# Side-chain changes in a nanobody designed against an AraC effector-binding protein

Target, an AraC effector-binding domain-containing protein from Macrococcus (possibly a single domain of it): MRGGRIVNYHEVSVEAITLVGECVHYETASEARRSIQSYWQDFKARGKAEALESYRNQQIDGFVGVLIPKPNDRLDYMIAVSSDQDPVEFETRKLPAGRYLIFEAEGPLPFKLREVMDAIHHDFLPKSSYNLREAPIMEHYPSGDTQSADYLSEIWIPVE

Starting binder, a 126-residue nanobody (VHH): QVQLQESGGGLVAAGGSLRLSCAASGNISRLAVVGWYRQAPGKERELVASITRSGITKYADSVKGRFTISRDNAKNTVYLAMASLKPEDTAVYYCAAIDLKKNVENVNNPEAYDYWGQGTQVTVSS

The predicted pose of the binder on its target:
């Protein structure tokens, strides 16, 4: 019996989003899971987080991690902000308007977000009647102390 | 338990502007959704605007382009800026919120909201 794996979510309709950021390519989802934290550390160490934040608009606070599935179990991962610009030093990706389930993860990164992501895939989605849209899953990292027990991050699951 | 307190209502001429404020007794980052509802005499409550914790907004068609919802975490307050007001906007306006710990399948459903303010009257003349 798994105790305490209750996930809180709410369904919202979201306007079209333009994301600006940097994308990396992983050969498998398992490689991505092992590597994404190090990628964030490298991204910040290269000064890219500060540069990217200068392009952020007010649609989404903070940063977004975008999980883009590819054929043959490959995964692309994008660190992004919402933006009205198309700067040459970053990649731009447009997401259409659509419905999302937004799951809240309370606790320090990366552990709590991983727990919620696992619960979504193993506990929630198999039992739900929702149909997934062909759109990326997004991790939302609002401004704040990511090591706080009270830090609130989000996972956005695109649904029809 | 969170308490919500509206302010900023009043009497205004058609074409005018008002800004409503909703102050929360707790941290508004702990509220998954904050919404503004209104109820005119003899009518059902209707959602006017909502804003999620992540800043995603939604508006009723009747107010799109005239009203703006925003949040200010430093002031622990959600605002509804109303411009180009019409007599049809006359109503009691309520601030409402959904607790972050609650699962909600439809954020537009008033039964989903855990906390409600007492309301503030907006009257738009002629």
């Amino acid at each position: 019996m798994r105790g305490g794996r209750i996930v809180n979510y709410h369904e919202v309709s979201v306007e079209a989003i333009t994301l600006v950021g940097e994308c990396v390519h992983y050969e498998t989802a398992s490689e991505a899971r092992r590597s994404i934290q190090s990628y964030w550390q490298d991204f910040k160490a290269r000064g890219k987080a500060e540069a990217l934040e200068s392009y952020r608009n007010q649609q989404i606070d903070g940063f977004v991690g975008v999980l883009i599935p590819k054929p043959n179990d490959r995964l692309d991962y994008m660190i992004a902000v919402s933006s009205d610009q198309d700067p040459v030093e970053f990649e731009t990706r447009k997401l259409p308007a659509g419905r999302y389930l937004i799951f809240e993860a309370e606790g320090p990164l990366p552990f709590k977000l991983r727990e919620v992501m696992d619960a979504i895939h193993h506990d929630f989605l198999p039992k739900s009647s929702y149909n997934l849209r062909e759109a990326p899953i997004m991790e939302h990292y609002p401004s704040g102390d990511t090591q706080s027990a009270d830090y609130l991050s989000e996972i956005w699951i695109p649904v029809e | 338990q969170v308490q919500l307190q509206e302010s900023g209502g009043g009497l205004v001429a058609a074409g005018g502007s008002l800004r409503l404020s909703c102050a929360a007794s707790g941290n508004i980052s702990r509220l998954a959704v904050v919404g503004w509802y209104r109820q005119a005499p003899g009518k059902e409550r209707e959602l006017v605007a909502s804003i999620t914790r992540s800043g995603i907004t939604k508006y009723a068609d009747s107010v799109k382009g005239r009203f703006t919802i925003s949040r200010d975490n430093a002031k622990n307050t959600v605002y509804l800026a109303m411009a180009s007001l019409k007599p049809e906007d006359t109503a009691v306006y309520y601030c409402a919120a959904i607790d972050l710990k609650k699962n909600v399948e439809n954020v537009n459903n008033p039964e989903a909201y855990d906390y409600w303010g007492q309301g503030t009257q907006v009257t738009v003349s002629s």

The site combined several target strands with neighbouring loops. In the starting model, binder R30 (CDR1) formed a salt bridge with target E106. In CDR2, R53 paired with target E104 and E154, and I56 rested on target V14 and W156. CDR3 ran along target residues 7–12, while its L100 lay against target E104 and L152.

All structures and outcomes were computed, not measured. Each variant was built on the current lead and compared with it. Numbering is sequential along each chain and follows no antibody scheme.

## 1. E105K

The predicted effect was positive, and this variant became the current lead. In CDR3, E105 had hydrogen-bonded to and packed against target Y9, whereas lysine only grazed target Y9, E11 and Y130. Since contact diminished, the benefit may have come from placing a positive charge near this acidic surface.

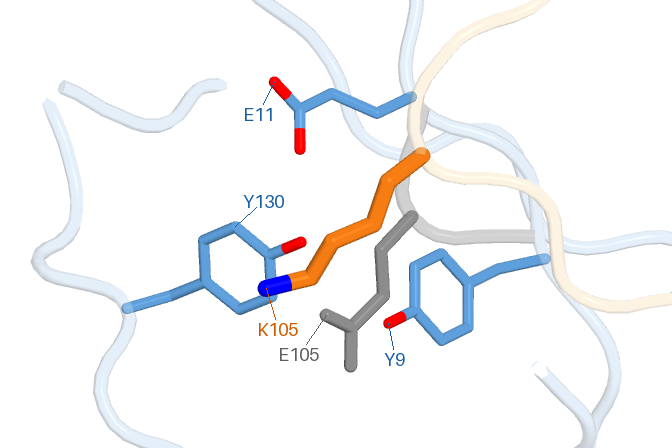
E105K near target Y9, E11 and Y130, with the old side chain gray, the new one orange and target residues blue. Each close-up shows one of several predicted models, with close polar atoms joined by dashes; some don't hold up in repeat predictions, and the text doesn't count them.

## 2. N103K

This CDR3 change was predicted to be very harmful. Asparagine had rested on target Y9 and hydrogen-bonded to its backbone; with lysine, the binder could not be placed reliably. A long side chain may fit poorly so close to the target's main chain.

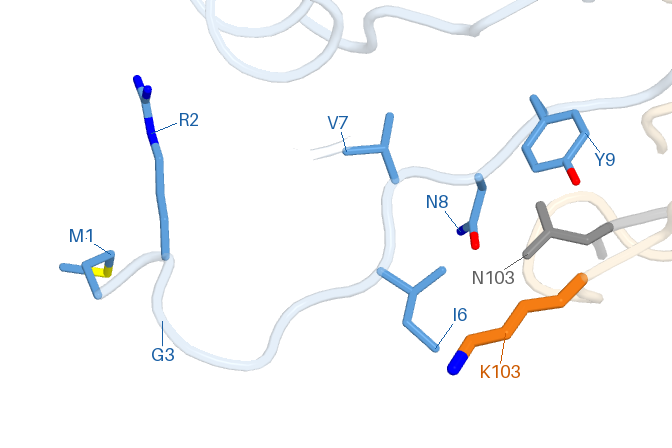
N103K with target I6, V7, N8 and Y9.

## 3. I56P

The variant came out behind in the prediction, and its binding geometry was uncertain. Isoleucine in CDR2 had covered target V14 and W156. Proline offers less reach and restricts the backbone, either of which could have disturbed this hydrophobic contact.

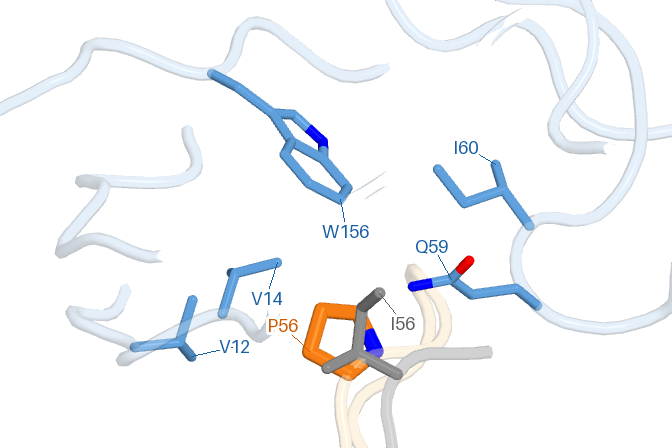
I56P with target V14, Q59, I60 and W156.

## 4. V107L

Predicted affinity decreased. CDR3 residue V107 had only brushed target E11, and leucine was similarly peripheral to target E11 and V12. Binder S54 gained packing on target W156, so the contacts did not explain the decline.

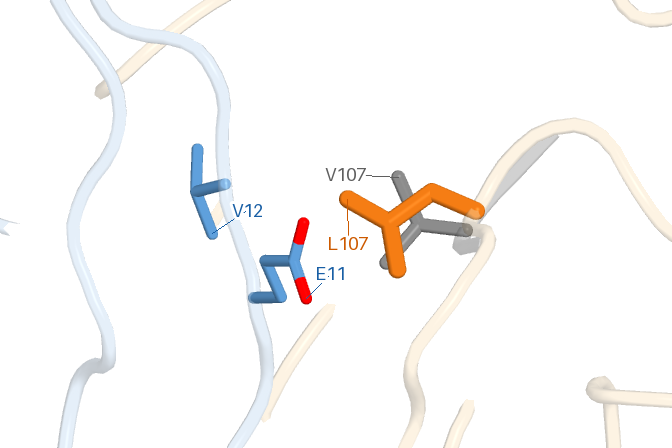
V107L with target E11 and V12.

## 5. T52I

This change was predicted to be helpful and was carried forward. Both side chains at this CDR2 position packed on target V12, but the wholly nonpolar isoleucine probably suited it better. Nearby, binder S54 exchanged a hydrogen bond to target E154 for packing on W156, and binder I56 gained a backbone hydrogen bond with target Q59. Binder R53 lost its packing on target E154.

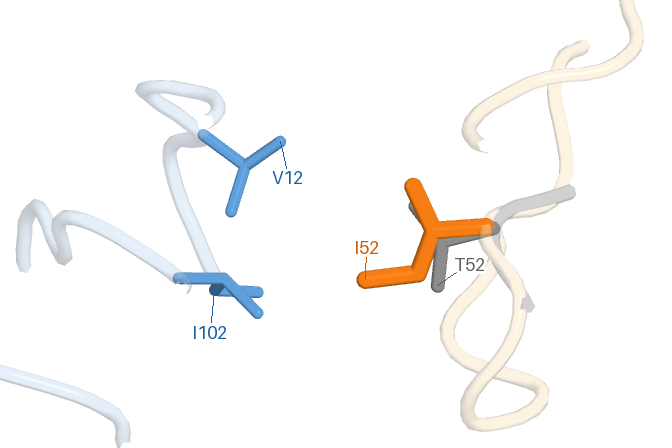
T52I with target V12 and I102.

## 6. S54R/G55L/K102V

The predicted effect was strongly negative, with no dependable model of the complex. In CDR2, S54 had packed on target W156 and shared a backbone hydrogen bond with D61, while G55 skimmed target Q58 and Q59. In CDR3, the K102 backbone had bonded to target H10. Crowding in CDR2 was plausible, but no single change could be blamed.

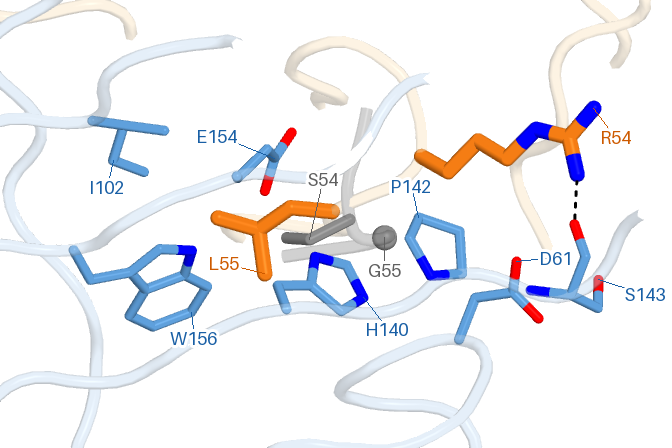
S54R and G55L with target D61, H140, E154 and W156.

## 7. S54I/D99E

This pair fell far behind in the prediction and left the binder's placement unresolved. Isoleucine added branched bulk where serine had met target D61 and W156, while glutamate lengthened a CDR3 residue that had scarcely reached target H10. Either could have been responsible.

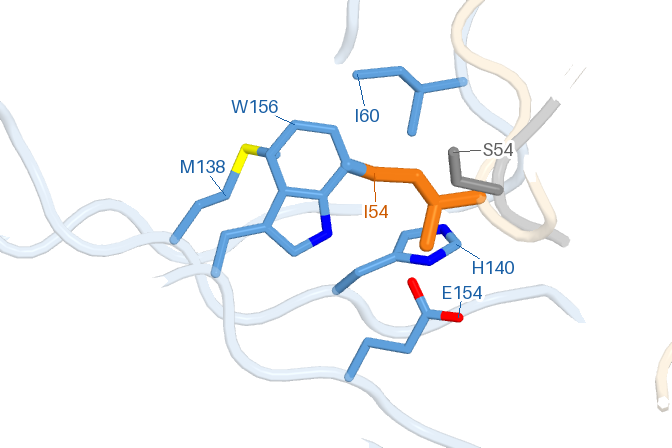
S54I with target I60, H140, E154 and W156.

## 8. I52N

Predicted affinity decreased sharply, and no reliable arrangement emerged. A polar amide replaced the isoleucine lying against target V12. Together with T52I, this suggested a preference for hydrophobic side chains here.

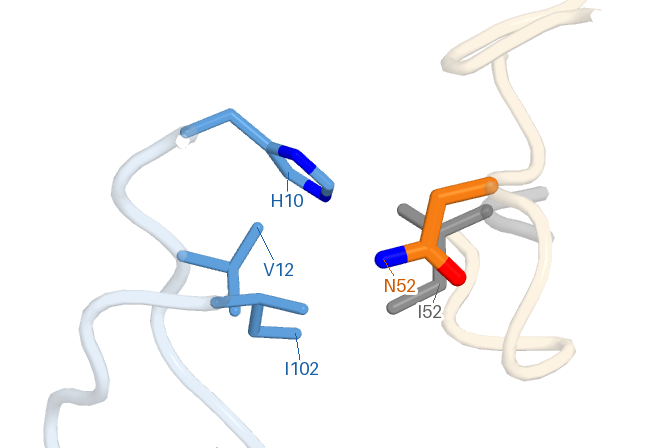
I52N with target H10, V12 and I102.

## 9. L100I/N103S

The variant came out ahead in the prediction and became the current lead. In CDR3, I100 retained leucine's packing on target E104 and L152. S103 preserved asparagine's contacts with target Y9 and added a hydrogen bond to target N8. That bond may have helped, although the changes were not tested separately.

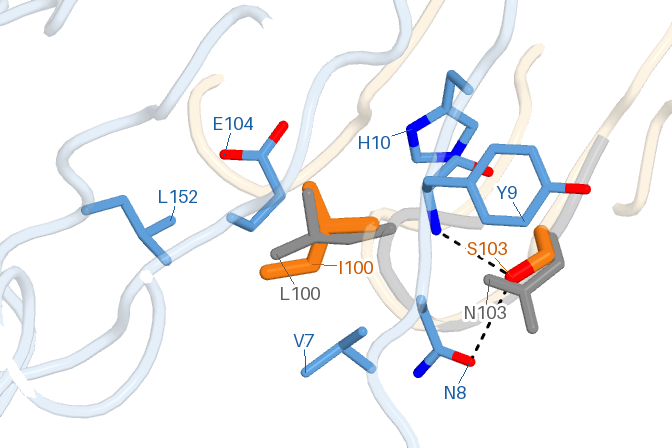
L100I and N103S with target N8, Y9, E104 and L152.

## 10. I56E

The change was predicted to be highly harmful, and the resulting pose was doubtful. Binder I56 had nestled among target V14, Q59, I60 and W156, with a backbone hydrogen bond to Q59. Burying a carboxylate in this largely nonpolar patch was probably costly.

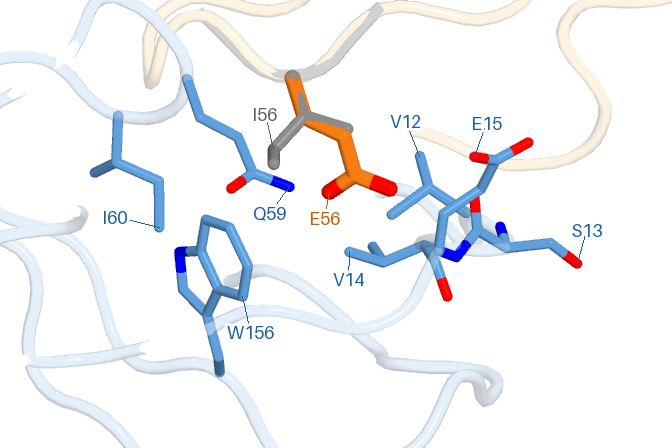
I56E, laid onto the earlier design's pose, with target V14, Q59, I60 and W156.

## 11. K101N/S103H

The predicted effect was strongly negative. N101 in CDR3 kept the backbone hydrogen bond to target N8, but H103 gave up serine's contacts with target N8 and Y9 and leaned on I6 instead. Binder K102 also lost its backbone bond to target H10. As with N103K, size at position 103 may have been the problem, though K101N could have contributed.

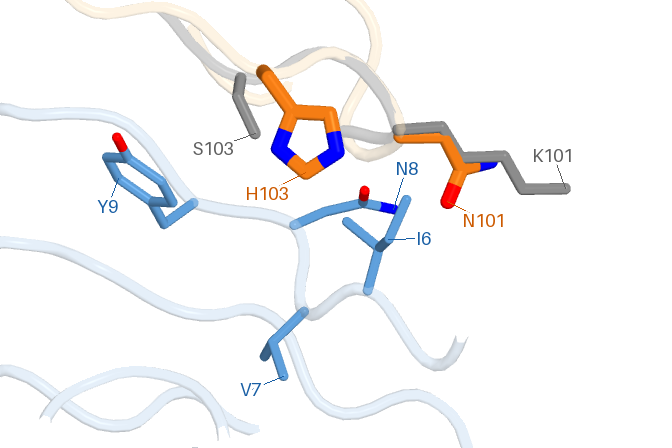
K101N and S103H with target I6, V7, N8 and Y9.

## 12. K105M

Predicted affinity decreased markedly, and the complex could not be modelled with confidence. Lysine had made only glancing contact with target Y9, E11 and Y130. Methionine is similar in length but neutral, so charge may have mattered more than packing, consistent with E105K.

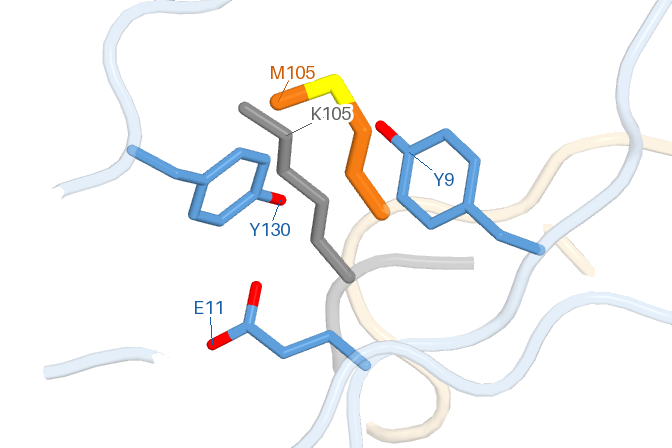
K105M with target Y9, E11 and Y130.

## 13. S54A

This variant came out ahead in the prediction and took over as the current lead. Alanine kept the backbone hydrogen bond with target D61 and the packing on W156, while losing serine's contact with target H140. Removing a hydroxyl beside an aromatic ring, without adding bulk, may have eased burial.

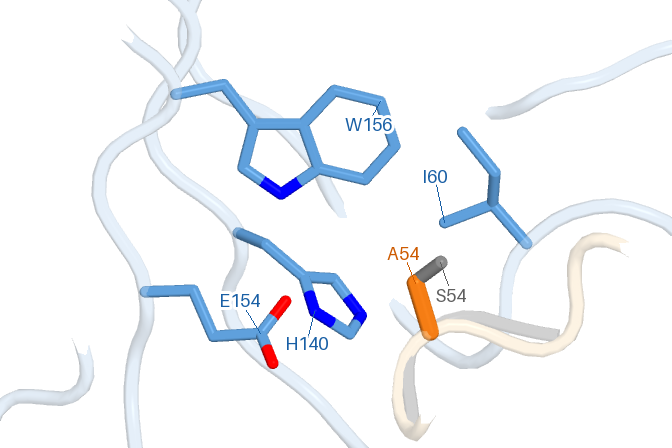
S54A with target I60, H140, E154 and W156.

## 14. S29A/R53Y

The pair was predicted to be very harmful. CDR1 position 29 remained marginal to target L152. Y53 kept the hydrogen bond to the target L152 backbone and packed on H140, P142, L152 and E154, but arginine's salt bridges to target E104 and E154 disappeared. Their loss probably outweighed the gains, which included binder R30 bonding to the target D150 backbone and binder K101 pairing with target E106. R53Y was not tested alone.

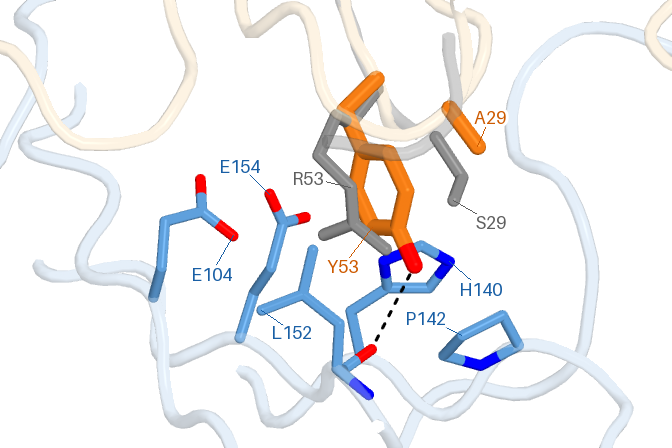
S29A and R53Y with target E104, H140, P142, L152 and E154.

## 15. A54V/I56M/I100D

The variant finished far behind in the prediction, without a trustworthy pose. Valine added bulk beside target W156, and flexible methionine replaced the isoleucine fitted among target V14, I17, Q59, I60 and W156. Aspartate put a negative charge where I100 had met target E104 and L152. Each was a plausible liability.

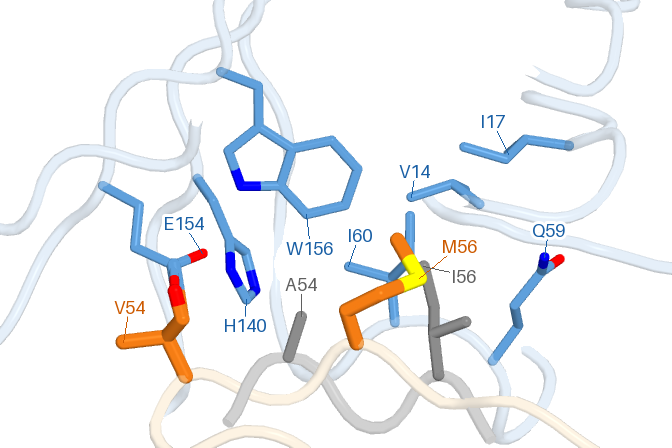
A54V and I56M with target V14, I17, I60, H140 and W156.

## 16. I56P

On the current lead, the predicted effect of proline was negative. It still reached target V14, I60 and W156 but lost I17 and Q59. Binder I52 and A54 gained packing on target V12 and H140, respectively, which apparently did not compensate for the thinner coverage.

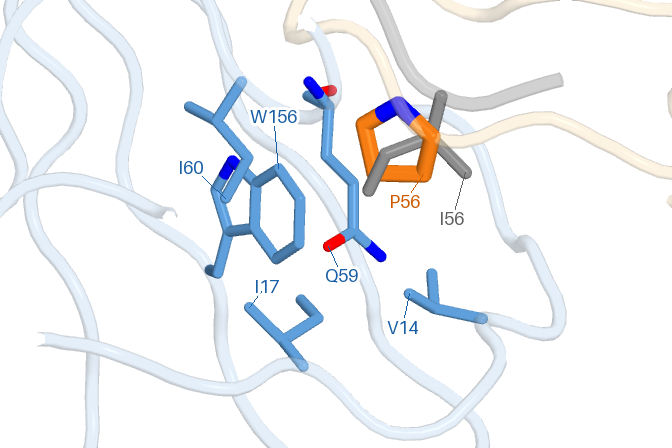
I56P with target V14, I17, Q59, I60 and W156.

## 17. S29N/D99S/K101Y

Predicted affinity increased, and all three changes were kept. N29, like serine, hardly contacted target L152. S99 formed a backbone hydrogen bond to target H10, which aspartate had merely approached. Y101 retained the backbone bond to target N8, and both packed on and hydrogen-bonded to target E106. Binder R30 also gained a salt bridge to target D150 and a hydrogen bond to its backbone. The credit could not be divided among the changes.

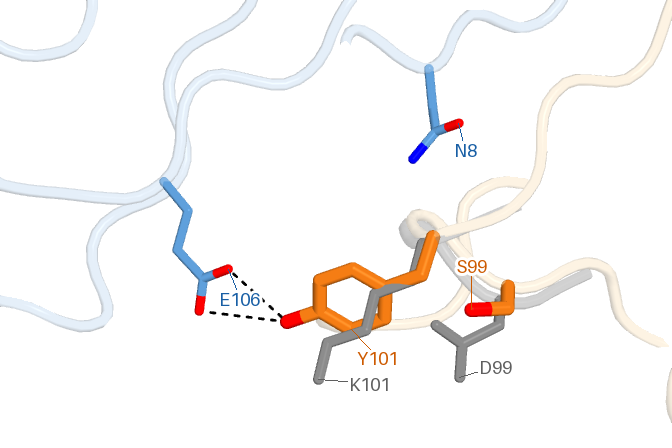
D99S and K101Y with target N8 and E106.

## The resulting design

Variant 17 was the best overall. It came out far ahead of the starting binder in the prediction, had a confidently modelled interface, and carried S29N/T52I/S54A/D99S/L100I/K101Y/N103S/E105K.

Final sequence: QVQLQESGGGLVAAGGSLRLSCAASGNINRLAVVGWYRQAPGKERELVASIIRAGITKYADSVKGRFTISRDNAKNTVYLAMASLKPEDTAVYYCAAISIYKSVKNVNNPEAYDYWGQGTQVTVSS

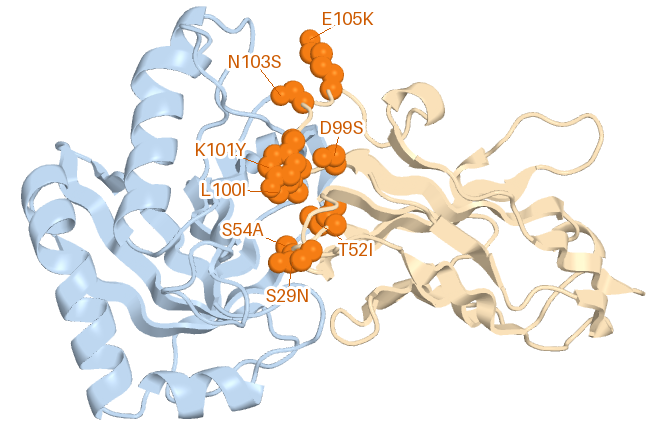
The whole final complex, with the target pale blue, the binder pale orange and side chains differing from the start as orange spheres.

## What the predictions favored against this target

The predictions favored positive charge facing the acidic residues. Binder R53 paired with target E104 and E154, and binder R30, which was never varied, with target E106 and D150. Lysine was preferred at binder position 105 despite its minimal contact.

Around target V14, I60 and W156, they favored a compact, hydrophobic CDR2, with isoleucine at 52 and 56 and alanine at 54. In the final model, all three packed on target W156.

CDR3 held target N8 through E11 largely by backbone hydrogen bonds, from binder positions 99 and 101–104. The favored combination included a small polar residue at 103, isoleucine at 100 against target E104 and L152, and tyrosine at 101 beside target E106, though these arrived in combined changes. Valine was preferred to leucine at 107.

On the binder, the predictions argued against asparagine at 52, proline or glutamate at 56, lysine at 103 and loss of the positive charge at 105. Less certainly, because other changes accompanied them, they disfavored bulk at 54, histidine at 103, aspartate at 100 and trading the charge of R53 for aromatic packing.